User: What surface does this nanobody cover on its target, a bacterial nuclear transport factor 2 family protein?

Target sequence: MTESIIVRVVNQYMAAWNTADAGIRNGLLRDCWSERGNYIDPTVVLAGRDALAMHIAQVQSRRPGAKLEFMSGVDVHHNVVRFLWRLVRADGTAGETSIDFGEIGSDLKLTKIVGFFGAVPMLPK

Starting nanobody: QLQLVESGGGLVQAGGSMRLSCAASRNIRDFSMGWHRQAPGKQRELVAKISGGSTYYADSVKGRFTISRDNTKNTVYLQMNSLKVEDTAVYYCAADDKAGWGDYWGQGTQVTVSS

Expert: It covers a patch that includes the target's aromatic strand residues W85 and F117, a loop carrying P42 and T43, and the basic pair R62 and R63. CDR3 supplies most of the contacts, while CDR1 rests against the P42 loop. All structures and binding effects described here come from a prediction model, not from laboratory measurement. Numbering runs sequentially along each chain and follows no antibody scheme.

User: What happens to affinity when R26→W is introduced into the binder?

Expert: Predicted affinity holds steady. In CDR1, R26 only grazes the target's T43 and V45, and tryptophan finds no lasting partner. The binder's K98 picks up contact with target G118, to no evident benefit. The starting design remains the parent, the best design so far and the basis for the next mutant.

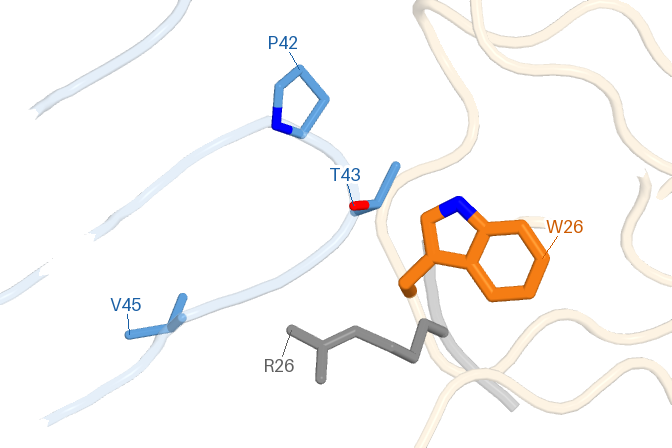
R26→W is shown with the old side chain in gray, the new one in orange, and target residues P42, T43 and V45 in blue. These views use one predicted model apiece and draw its polar contacts as dashes; the discussion ignores those that don't recur across predictions.

User: Predict the consequence of D96→E for target engagement.

Expert: Probably stronger engagement. The binder's D96, in CDR3, hardly reaches target R63, whereas glutamate forms salt bridges with both R63 and R89. The charge is unchanged, so the extra methylene likely helps by carrying the carboxylate within range of the arginines. This mutant becomes the parent.

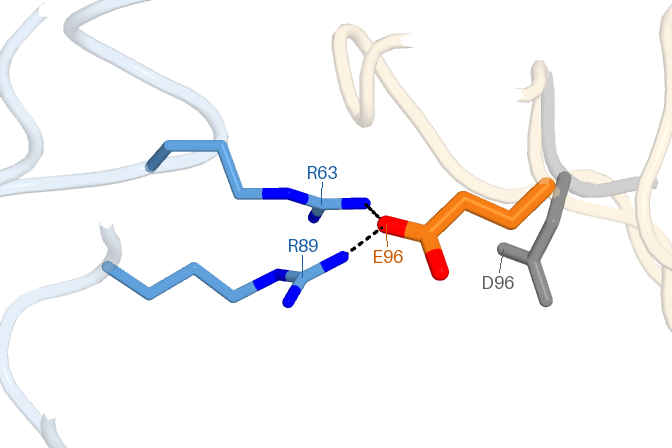
D96→E is shown with target residues R63 and R89.

User: Is the G100→R mutant worse at binding than the parent?

Expert: Yes, it is predicted to be far worse. In the parent, the backbone of this CDR3 glycine hydrogen-bonds to target R63. The mutant cannot be placed reliably on the target, so any cause is an inference, but a long, positive side chain may be hard to fit near the target's own arginines. Glycine stays.

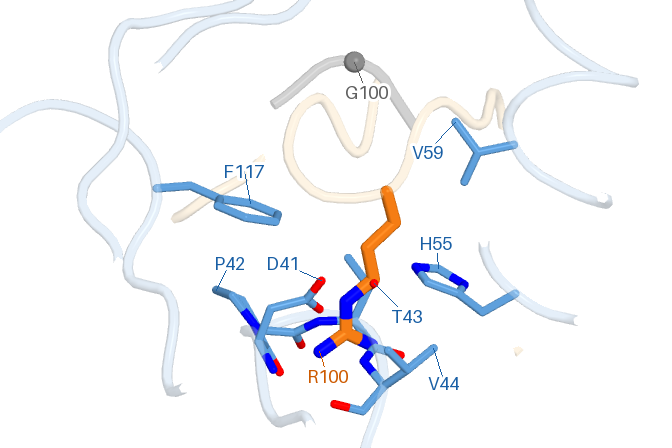
G100→R is laid onto the parent's pose, with target residues D41, P42, T43, V44, H55, V59 and F117.

User: Does the S51→R mutant lose or gain affinity relative to the parent?

Expert: Neither, by the prediction. S51 in CDR2 just brushes the target's E96, and arginine does no more. Opposite charges could pair here, but no salt bridge appears, and the parent keeps its serine.

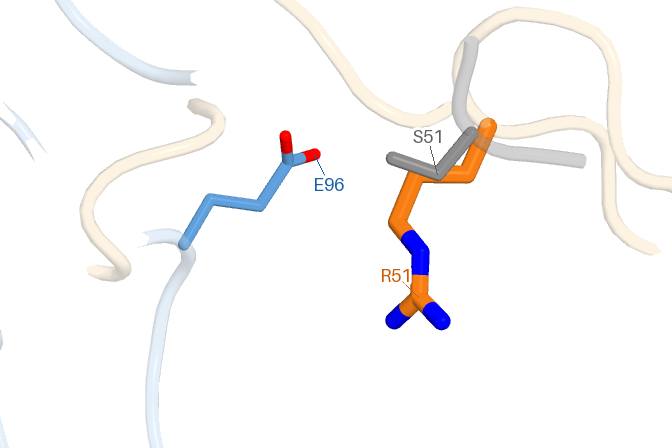
S51→R is shown beside target residue E96.

User: What does G102→M do to affinity?

Expert: Computed affinity stays about level. This CDR3 glycine skims target R62 and R63, while methionine lies against Q58, V59 and R62, and the binder's D103 gains a salt bridge to R62. However, the neighbouring binder residue W101 loses its hydrogen bonds to target D41 and R62 and its contact with T43. The gains and losses may cancel, and the mutation is not kept.

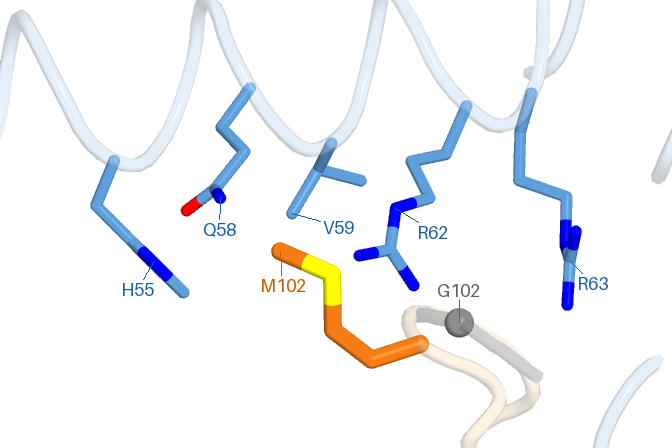
G102→M is shown with target residues H55, Q58, V59, R62 and R63.

User: What consequence is expected from A99→L?

Expert: Probably much weaker engagement. A99 in CDR3 sets its methyl group against the target's W85 and F117, and with leucine no dependable bound arrangement emerges. Leucine is chemically suited to aromatic neighbours, so the likely problem is lack of room. The parent is unchanged.

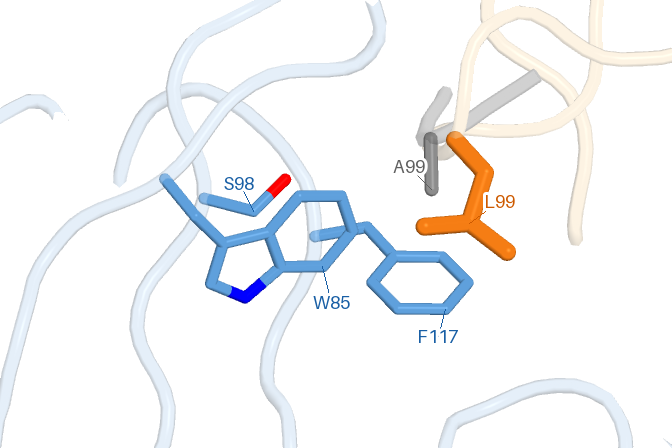
A99→L is shown with target residues W85, S98 and F117.

User: Does the G102→W mutant bind worse than the parent?

Expert: No, they are comparable in the model. Where glycine makes only glancing contact, tryptophan spreads over target T43, H55, Q58, V59 and R62. The binder's W101 gains contact with target Y39 and a backbone hydrogen bond to R63, but again gives up T43 and its hydrogen bonds to D41 and R62. Bulk at position 102 seems to trade one set of interactions for another, and glycine is retained.

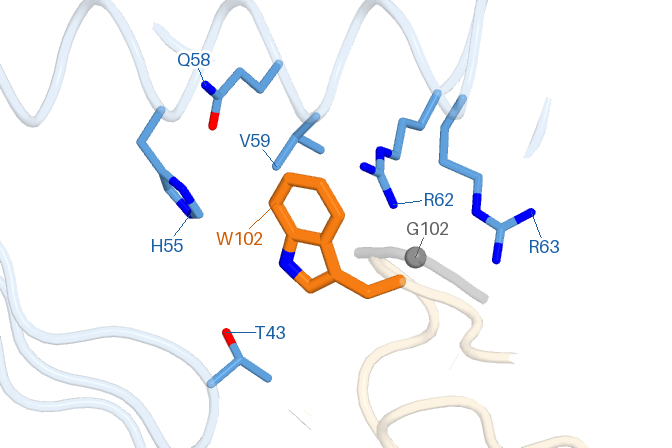
G102→W is shown with target residues T43, H55, Q58, V59, R62 and R63.

User: Tell me whether D97→K loses or gains affinity.

Expert: It loses a great deal of predicted affinity. D97 in CDR3 sits against the target's T43 and F117, and the lysine mutant has no trustworthy placement. The aspartate has no salt bridge with the target to lose, so its contacts do not fully explain the drop. Either the greater length or the reversed charge could be responsible. The parent keeps D97.

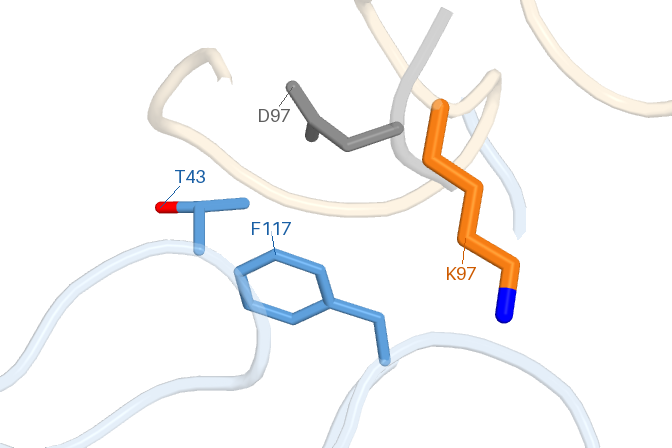
D97→K is shown with target residues T43 and F117.

User: How does affinity respond to R26→H?

Expert: It is expected to hold steady. In the current parent, R26 lightly touches target P42 and T43, and histidine makes no persistent contact. There appears to be little to lose at this CDR1 position, and the parent stands.

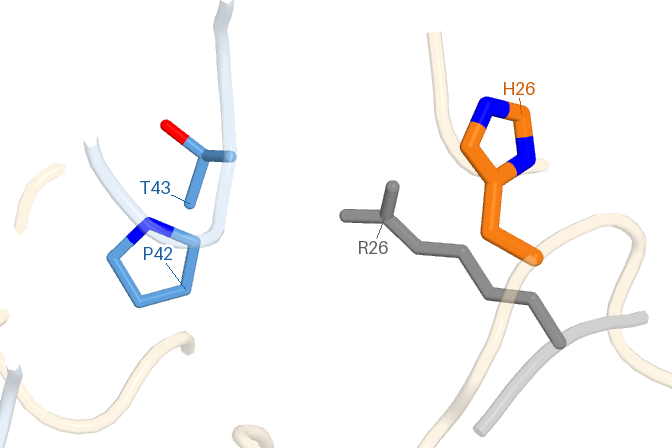
R26→H is shown with target residues P42 and T43.

User: Predict how G100→D affects engagement.

Expert: Probably no change. Aspartate preserves glycine's backbone hydrogen bond to target R63, rests against R63 and L87, and forms salt bridges with R63 and R89. Meanwhile the binder's E96 loses its bridges to those same arginines, so one carboxylate apparently replaces the other. Position 100 can therefore accept a side chain, which suggests that arginine's trouble is its charge or length. The mutation is not carried forward.

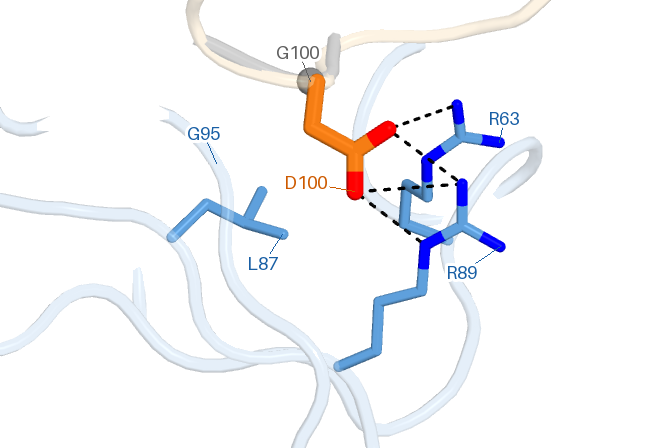
G100→D is shown with target residues R63, L87, R89 and G95.

User: Is A99→F worse at binding than the parent?

Expert: Yes, modelled binding is far worse. Alanine fits against target W85 and F117, but phenylalanine leaves the model without a credible complex. Together with the leucine result, this points to a tight space where size matters more than added hydrophobic surface. Alanine remains.

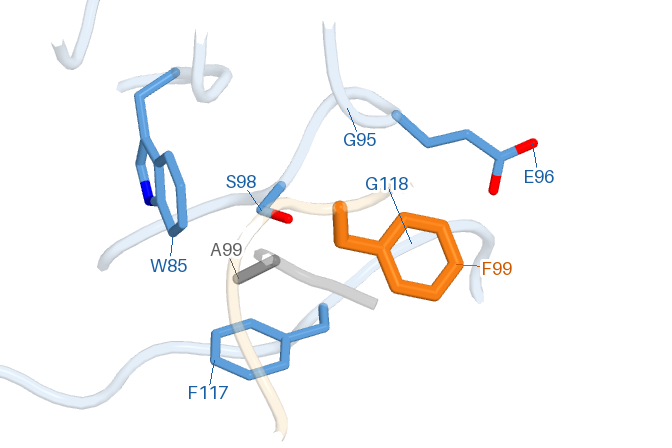
A99→F is shown with target residues W85, G95, E96, S98, F117 and G118.

User: Is affinity lost or gained with W101→A?

Expert: Predicted affinity is gained. W101 in CDR3 contacts the target's W17, T43, V59, L68, W85, L87 and F117 and hydrogen-bonds to D41. Its backbone also hydrogen-bonds to R62, and that is all alanine retains.

The contacts do not explain the improvement, since removing so much hydrophobic packing would normally be costly. One possibility is that the smaller residue lets the rest of the loop settle more comfortably. This mutant becomes the parent, now carrying D96→E/W101→A.

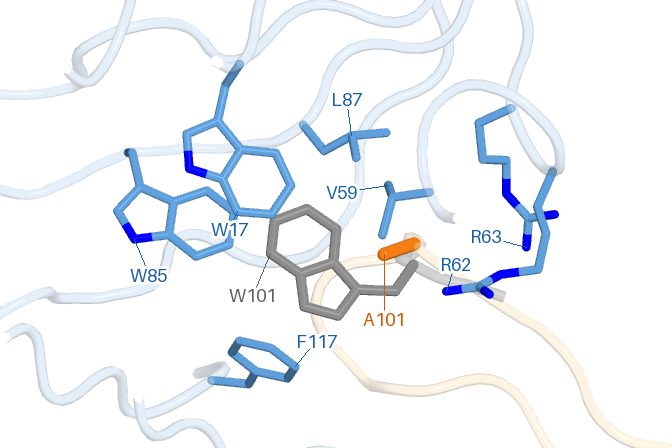
W101→A is shown with target residues W17, V59, R62, R63, W85, L87 and F117.

User: What happens to affinity with K98→Y?

Expert: Computed affinity falls sharply. K98 in CDR3 makes a backbone-to-backbone hydrogen bond with the target's E96 and lies along that residue and F117. The tyrosine mutant cannot be positioned with any confidence. Tyrosine could in principle make the same backbone bond, so its broad, rigid ring may fit poorly where a flexible chain lies, or the positive charge may matter beside the target's glutamate. Lysine stays.

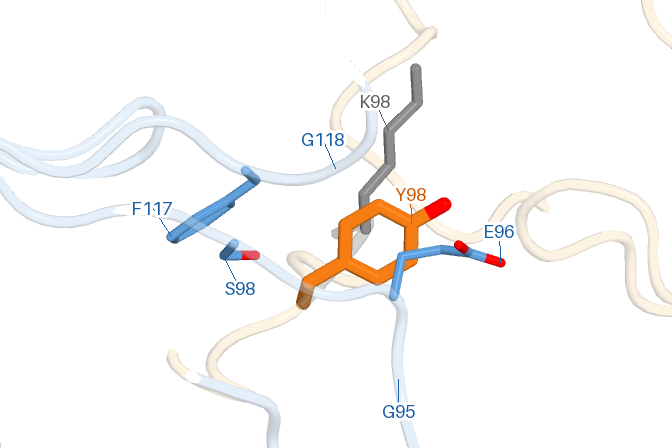
K98→Y is shown with target residues G95, E96, S98, F117 and G118.

User: What is the likely consequence of R26→K for engagement?

Expert: It is predicted to stay much the same. In this parent, R26 hydrogen-bonds to the backbone of target P42 and T43 and leans on T43. Lysine keeps the charge but only grazes T43. Those hydrogen bonds seem to add little, perhaps because water can satisfy the same groups. The parent retains arginine.

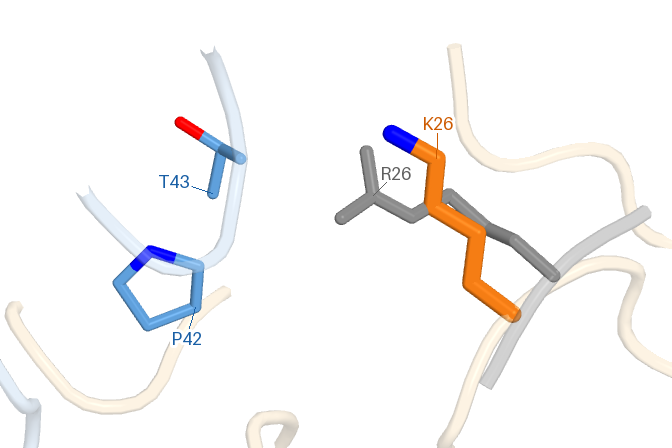
R26→K is shown with target residues P42 and T43.

User: Is the D30→S mutant a worse binder than the parent?

Expert: No, it is predicted to be better. Both aspartate and serine at this CDR1 position rest on target P42, and the binder's K98 gains contact with target G118. That contact also appears with R26→W without benefit, so it is a doubtful explanation. A small, neutral side chain may simply be easier to place against proline than a charged one. D30→S joins the parent.

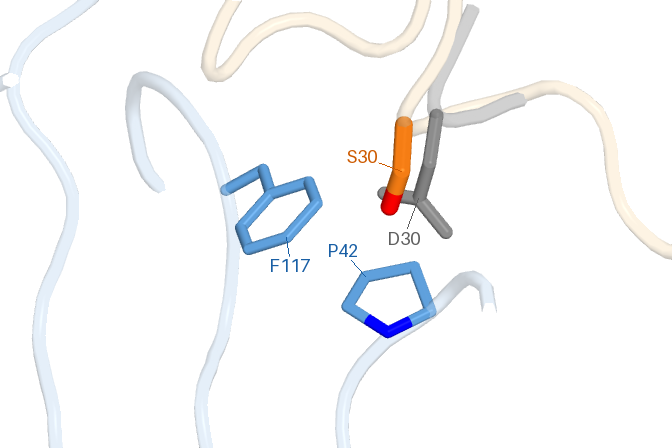
D30→S is shown with target residues P42 and F117.

User: Does E96→D in the binder lose or gain affinity relative to the parent?

Expert: It loses affinity in the prediction. Glutamate's salt bridges with target R63 and R89 disappear, and aspartate holds no stable contact. The binder's G100 gains a backbone hydrogen bond to target R89, while its R26 loses the bond to the backbone of target P42. This reversal supports the idea that reach matters at position 96, and glutamate stays.

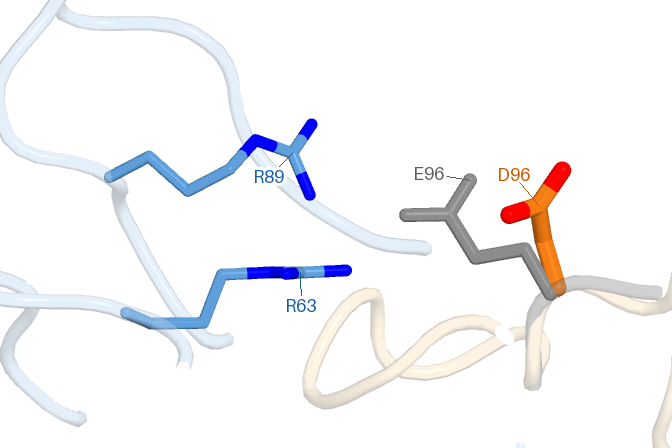
E96→D is shown with target residues R63 and R89.

User: Which design comes out best overall?

Expert: The nanobody carrying D30→S/D96→E/W101→A does. Its predicted binding is far better than that of the starting design, although confidence in the modelled interface is moderate.

Its sequence is: QLQLVESGGGLVQAGGSMRLSCAASRNIRSFSMGWHRQAPGKQRELVAKISGGSTYYADSVKGRFTISRDNTKNTVYLQMNSLKVEDTAVYYCAAEDKAGAGDYWGQGTQVTVSS

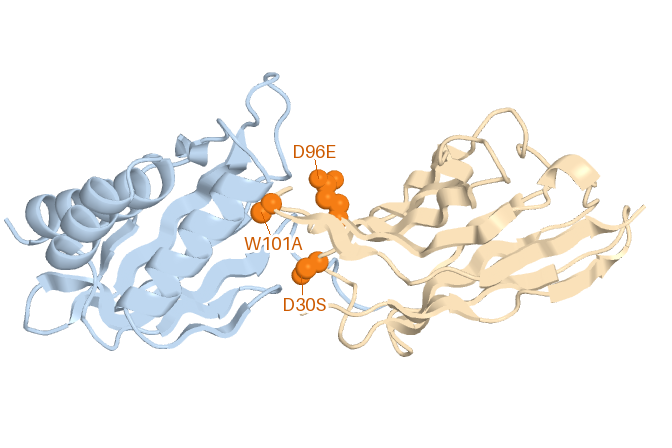
The whole final complex is shown with the target in pale blue, the binder in pale orange, and the side chains changed by D30→S/D96→E/W101→A as orange spheres.

User: What does this target want from a binder?

Expert: The predictions favor an interface carried by CDR3, with the binder's D97, K98 and A99 fitted against target F117 and its neighbours. Position 99 appears to need a small side chain, and K98 pairs its backbone with the target's E96. Acidic binder residues meet the target's arginines: glutamate at 96 reaches R63 and R89 where aspartate falls short, and D103 also pairs with R63.

Binder positions 100 and 101 hydrogen-bond through their backbones to target R63 and R62, with alanine favored over tryptophan at 101. In CDR1, serine is favored over aspartate at 30, against target P42, while F31 rests on T43.

The changes to avoid, by these predictions, are lysine at 97, tyrosine at 98, bulky residues at 99 and arginine at 100. The substitutions at 26 and 51 make little difference. Aspartate at 100 and large residues at 102 add contacts at a neighbour's expense, with no expected gain in affinity.